Acylphosphatase, a small bacterial enzyme, posed the problem of recognizing a chemically mixed surface. Two helices and their neighboring loops placed aliphatic and aromatic side chains beside acidic groups and backbone atoms, so a nanobody had to cover nonpolar surface while satisfying the polar groups around it. All structures here were modelled, and every effect on binding was a computational judgment of the modelled interface, not a measurement.

The target sequence was: MKAVKLTISGKVQGVGYRRWFAQYAVALGLKGYVMNLDSDAVEALLLGDDGMVAELVNRAKVGPTHAVVTDVVIVELASEQQTFTDFQIRRE

The starting nanobody was: QVQLQESGGGLVQPGGSLRLSCAASGSTFSLYIMGWYRQPPGKQREWVATILPDGNTYYADSVKGRFAISRDNAKNTVYLQMNDLKPEDTAVYYCNAFWDSTMSWGQGTQVTVSS

Residues were numbered sequentially along each chain, not by an antibody scheme. All changes were in the binder, and each candidate was built on and compared with the template, the best design up to that point.

The first candidate, I33A, shortened a CDR1 side chain that lay against target Y24 and L28. The predicted effect was to weaken binding, and the template stood. No reliable binding arrangement emerged, perhaps because a methyl group could not fill the space beside these hydrophobic residues.

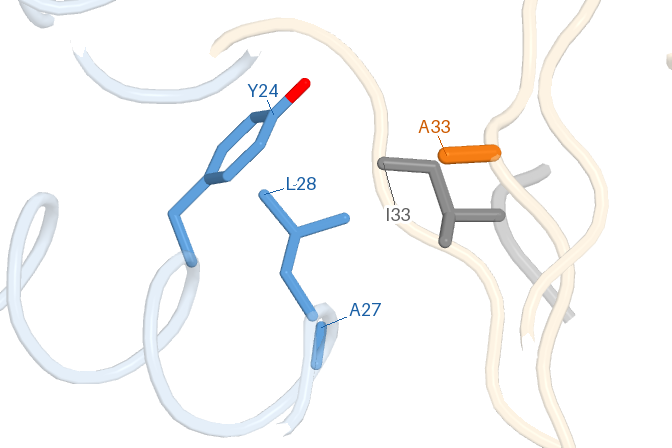
I33A beside target Y24, A27 and L28, with the old side chain gray, the new one orange and the target blue. Dashes in these pictures mark polar contacts in a single prediction; the discussion ignores those that don't recur across predictions.

Y58H replaced a CDR2 tyrosine resting on target D49, G51 and M52. The modelled interface bound better, and this candidate became the template. Histidine kept all three contacts and added a hydrogen bond to D49, probably because its shorter ring placed a donor where the carboxylate could accept it.

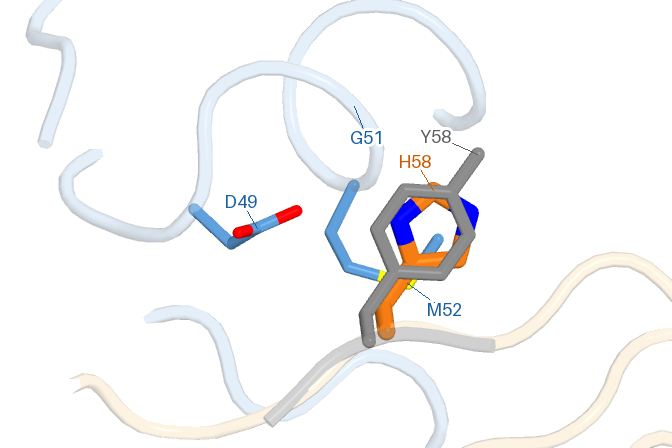
Y58H with target D49, G51 and M52.

S101H enlarged a CDR3 residue that only grazed target W20 and Q23. The binder was predicted to match the template, which was retained. The imidazole settled against target W20 and P64, but this peripheral contact apparently added little.

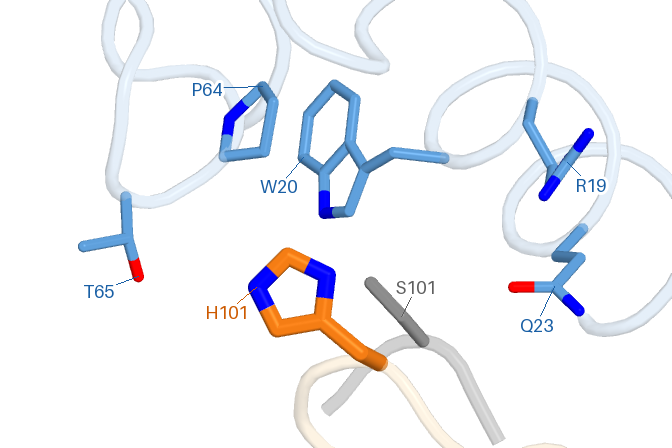
S101H near target W20, Q23 and P64.

I33L+L52W+S101D+T102E altered two packing residues, I33 on target Y24 and L28 and L52 on target M52, and two that brushed target Q23. The variant was expected to bind far less tightly and was discarded. It could not be placed with confidence. A bulky indole or two added acids might have been responsible, but the causes could not be separated.

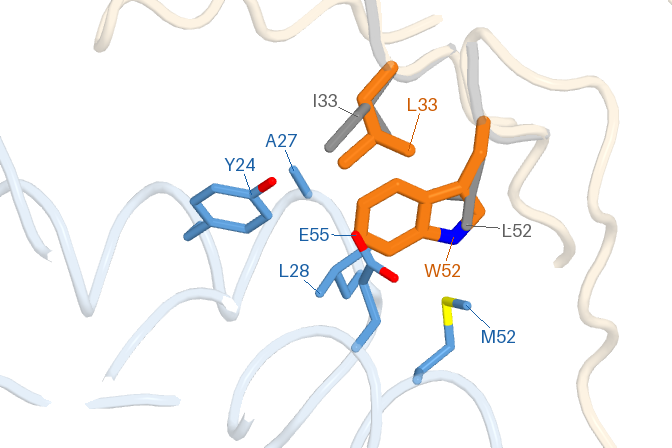
L52W and I33L, laid onto the template's pose, with target Y24, L28 and M52.

Y59H changed a CDR2 residue at the fringe of target D49. It left predicted binding as it was and was not kept. Histidine remained just as marginal, and a new contact between binder Y37 and target G29 brought no evident benefit.

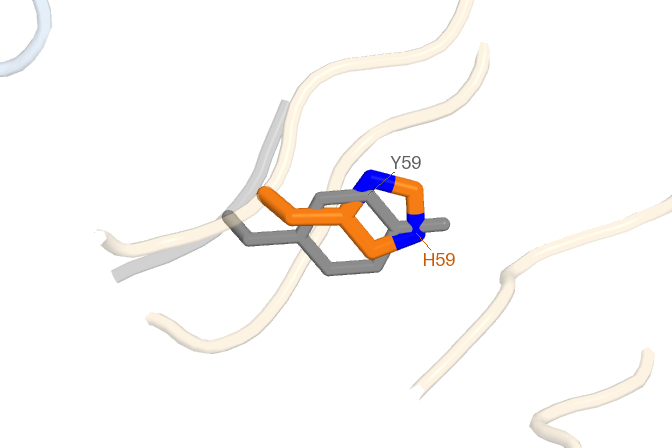
Y59H, with no target residue close enough to draw.

I33L+M34F+H58Y+S101D involved the packing of I33 on target Y24 and L28, the noncontacting M34, the bond from H58 to target D49, and the peripheral S101. The computed interface bound worse, so the template remained. The binder shifted: Y58 hydrogen-bonded to target E55, L33 moved to target A27, and D101 met target R19. Binder T50 and L52 left target M52, while binder D61 approached the like-charged target D49. Lost packing and repulsion plausibly outweighed the gains.

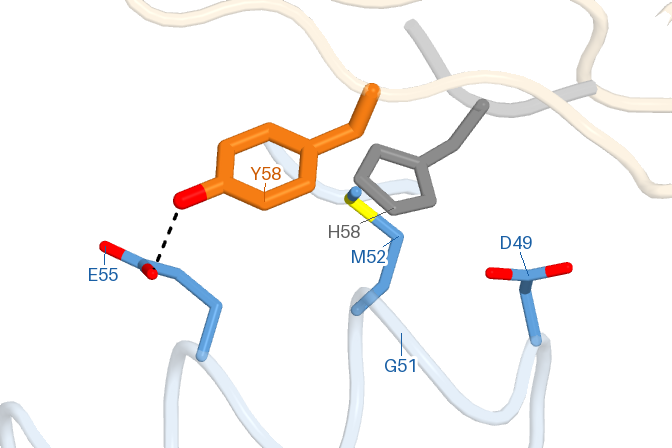
H58Y with target D49, M52 and E55.

T50F put an aromatic ring in place of a small CDR2 residue touching target M52. The binder was predicted to fall far short of the template and was dropped. No convincing complex formed, suggesting that this position had too little room for the ring.

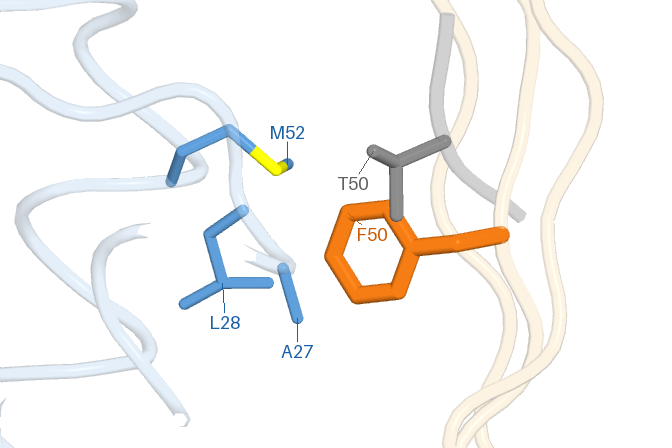
T50F with target A27, L28 and M52.

F98S removed a CDR3 ring that covered target Q23, Y24 and A27. The variant was expected to bind about as well as the template, which stayed. Serine scarcely reached Q23 and A27, and binder M103 lost A27, but binder D100 gained a backbone hydrogen bond to Y24. The loop may thus have compensated for the missing ring.

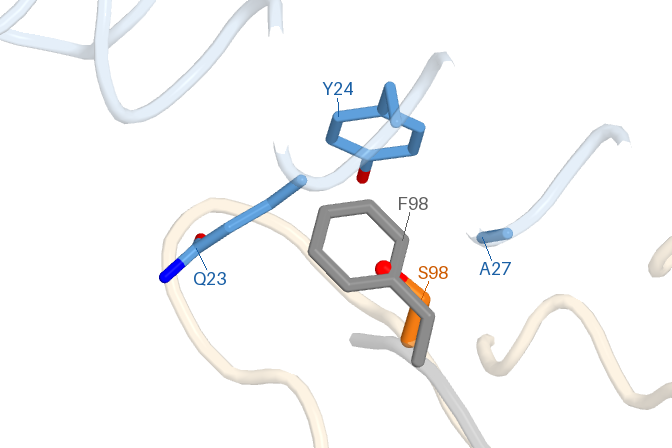
F98S with target Q23, Y24 and A27.

Y59F removed the hydroxyl from the tyrosine skirting target D49. Modelled binding was essentially unaffected, and the change was set aside. Phenylalanine was equally remote, consistent with a position that contributed little to recognition.

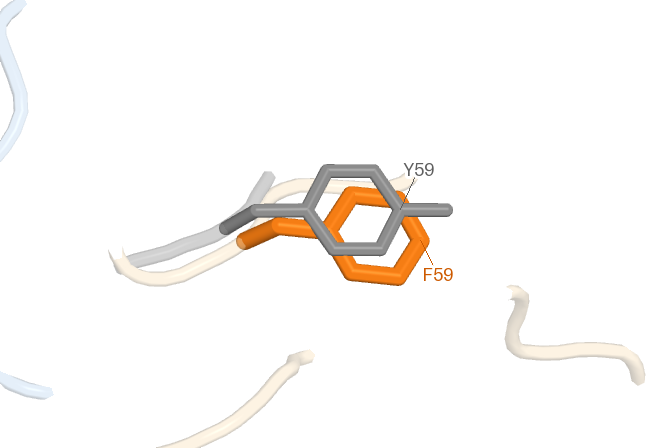
Y59F, with no target residue within drawing range.

M103L exchanged a CDR3 methionine lying on target V26 and A27. The predicted interface bound far better, making this the new template. Leucine kept both contacts, packed against target Q23 and formed a backbone hydrogen bond with it. In the binder's framework, Q44 gained a hydrogen bond to target T85 and W105 reached target V26. The branched, less flexible side chain probably seated this whole face more closely on the helix.

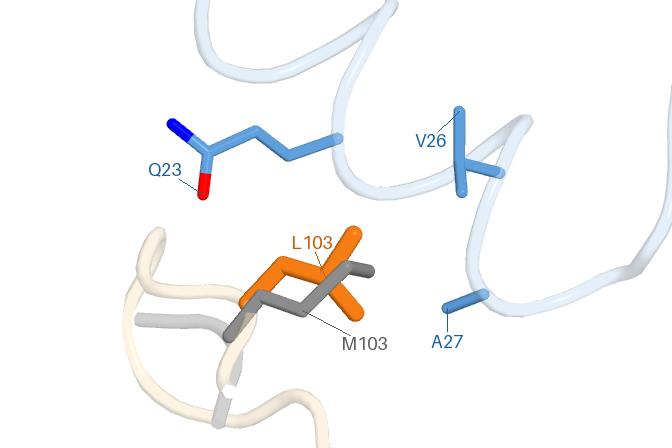
M103L with target Q23, V26 and A27.

L52A+S101I+T102V+L103R changed the leucine on target M52, two lightly touching CDR3 residues, and the leucine on target Q23, V26 and A27. The binder was predicted to underperform the template badly and was abandoned. No dependable pose was found. Lost bulk at 52 and a charge on the nonpolar patch under 103 were both plausible causes, though neither was tested alone.

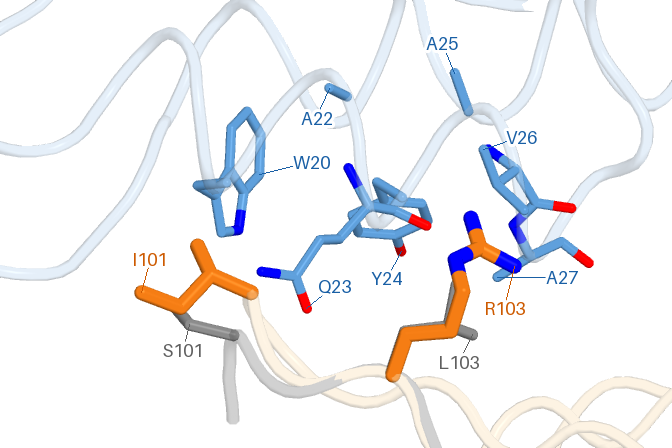
L103R and S101I, laid onto the template's pose, near target W20, Q23, V26 and A27.

I33L, on its own, moved the branch point of a side chain then touching target Y24, A27 and L28. The variant was expected to bind as well as the template and did not replace it. Leucine held the same three contacts. Set beside the alanine result, this suggested that hydrophobic volume mattered more than exact shape.

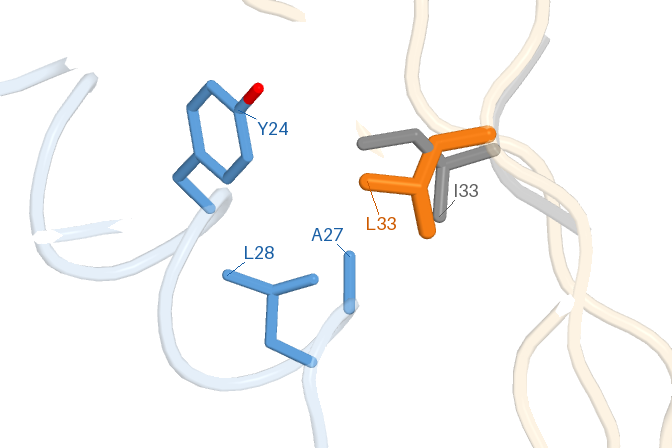
I33L with target Y24, A27 and L28.

T50M+H58I+T102N+L103T replaced three hydrogen-bonding residues, T50 at the backbone of target A27, H58 at target D49 and L103 at target Q23, along with the marginal T102. The changes greatly weakened predicted binding and were rejected. The complex had no trustworthy geometry. The side chains of methionine and isoleucine could not reproduce the polar contacts, and threonine offered less nonpolar surface than leucine, so several losses may have combined.

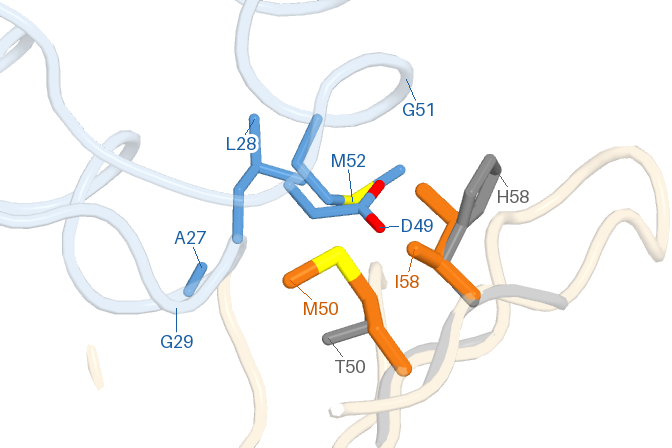
T50M and H58I, laid onto the template's pose, near target A27, D49 and M52.

T50D introduced an acid where threonine hydrogen-bonded to the backbone of target A27. The modelled interface bound far worse, leaving the template in place. No credible pose remained. Aspartate was close to threonine in size, but it probably could not donate that bond and would have been costly to bury. With the phenylalanine result, this implied a need for a side chain both small and neutral.

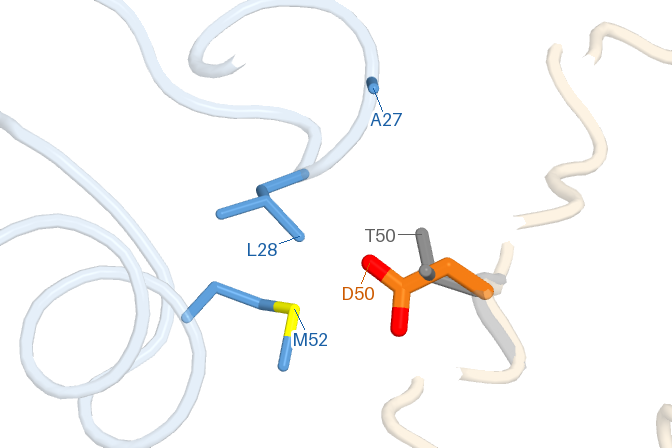
T50D, laid onto the template's pose, with target A27, L28 and M52.

T28D+I33L+L52F+N56R combined changes at two noncontacting positions, 28 and 56, with changes to I33, on target Y24, A27 and L28, and L52, on target M52. The binder was predicted to outbind the template and took its place. F52 spread across target L28, M52 and E55, and R56 formed a salt bridge with E55. L33 kept A27 and L28, while binder D28 made no stable contact. Broader packing and charge pairing were the likely sources of the gain, but their shares were unknown.

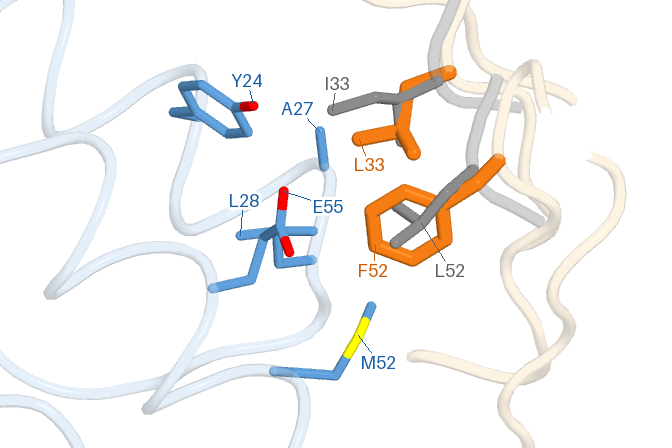
I33L and L52F with target Y24, A27, L28, M52 and E55.

L103Y placed a phenol where leucine engaged target Q23, V26 and A27. The variant was expected to bind less tightly and was not adopted. Tyrosine touched only Q23, without the backbone hydrogen bond. Binder L33 slid from target A27 and L28 to Y24, and binder T50 lost target M52. Despite some new contacts elsewhere, the ring seemed too large for the seat that leucine had occupied.

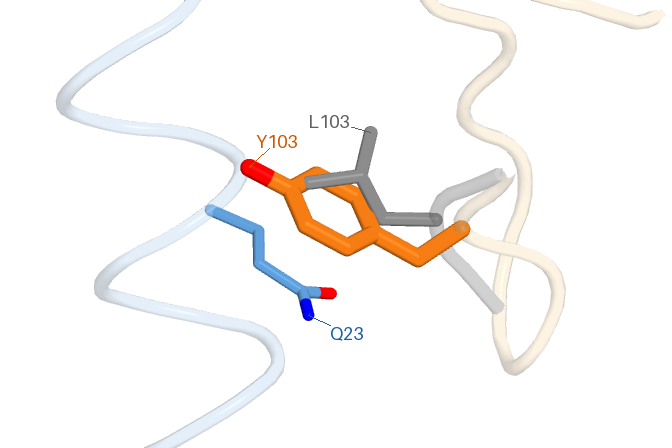
L103Y with target Q23, the old binder laid onto the new pose.

T57I+H58Y+S101F+T102D changed the noncontacting T57, the histidine bonded to target D49, and two CDR3 residues near target Q23. Computed binding weakened greatly, and the template stood. Y58 again bonded to target E55 instead of D49, F101 lay on target R19, W20 and P64, and neither I57 nor D102 held a contact. Binder Y37 moved from target V26 to A27 and G29, while binder Q44 and T50 lost their hydrogen bonds. The new contacts apparently came at the expense of more useful ones.

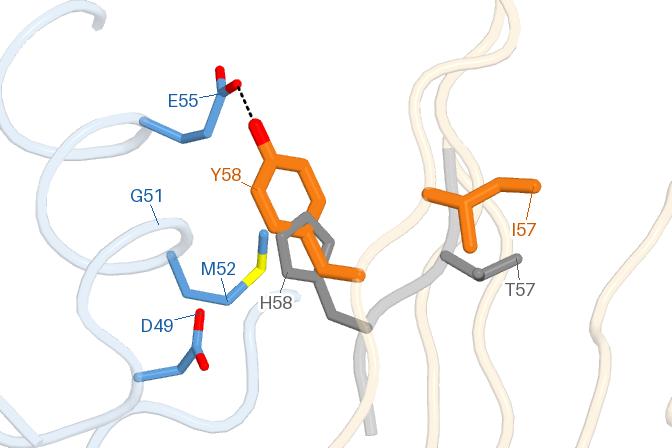
H58Y and T57I near target D49, M52 and E55.

W99R replaced a CDR3 tryptophan that had no lasting contact with the target. The predicted interface bound no differently, and the change was not retained. Arginine also stayed clear of the target, which probably explained why so large a chemical difference was tolerated.

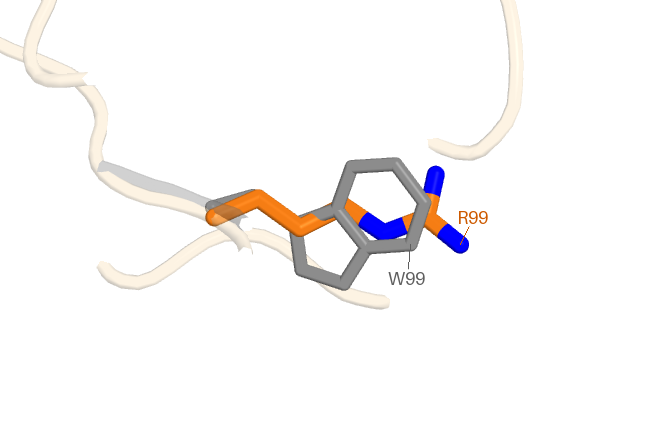
W99R, with no target residue near enough to show.

D28S+F52T+R56N+H58Y altered the noncontacting D28, the ring on target L28, M52 and E55, and the partners of target E55 and D49. The binder was predicted to underperform the template, which was kept. S28, T52 and N56 made no persistent contacts, Y58 touched only target M52, and binder L33 lost target A27. The decline was consistent with CDR2 losing packing and both acid partners at once.

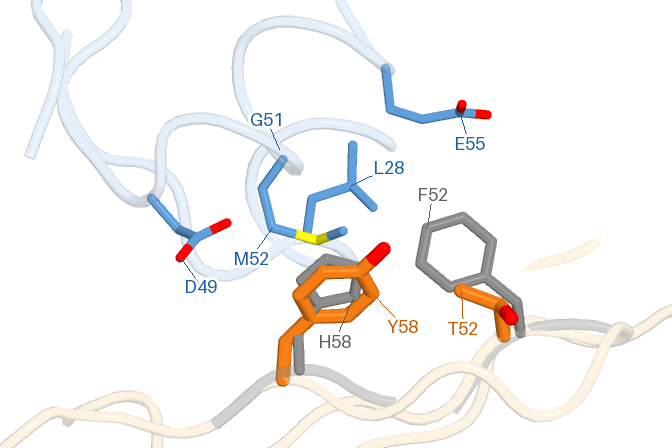
H58Y and F52T with target L28, D49, M52 and E55.

The best design overall carried T28D+I33L+L52F+N56R+Y58H+M103L. It had a confidently modelled interface and was predicted to bind far better than the starting nanobody.

Its sequence was: QVQLQESGGGLVQPGGSLRLSCAASGSDFSLYLMGWYRQPPGKQREWVATIFPDGRTHYADSVKGRFAISRDNAKNTVYLQMNDLKPEDTAVYYCNAFWDSTLSWGQGTQVTVSS

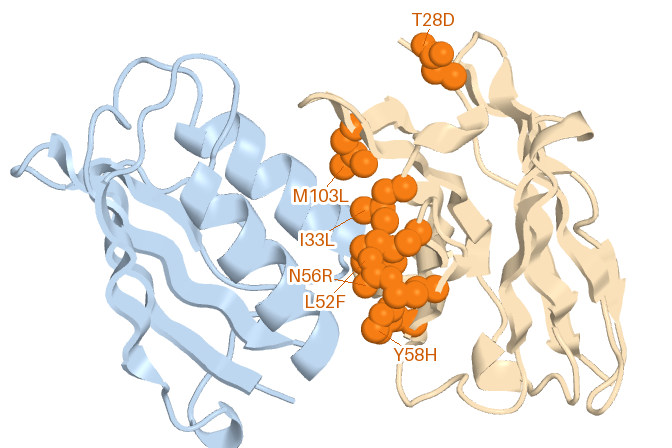
The final complex, with the target pale blue, the binder pale orange and side chains that differ from the start as orange spheres.

The predictions favored a closely fitted hydrophobic center bordered by specific polar contacts. In the binder, the clearest single-change gains came from leucine at 103, on target Q23, V26 and A27, and histidine at 58, bonded to target D49. Position 33 suited isoleucine or leucine beside target L28, and position 50 suited a small, neutral hydrogen-bond donor at the target A27 backbone. Phenylalanine at 52 and arginine at 56, covering target M52 and pairing with E55, were supported only in combination. Framework residues Y37, Q44, W47 and W105 completed the modelled contact but were never varied, while positions 59, 98, 99 and 101 tolerated the single changes tried. The predictions argued against shrinking 33 to alanine, placing a large ring or an acid at 50, putting tyrosine at 103, or surrendering the bond between binder H58 and target D49.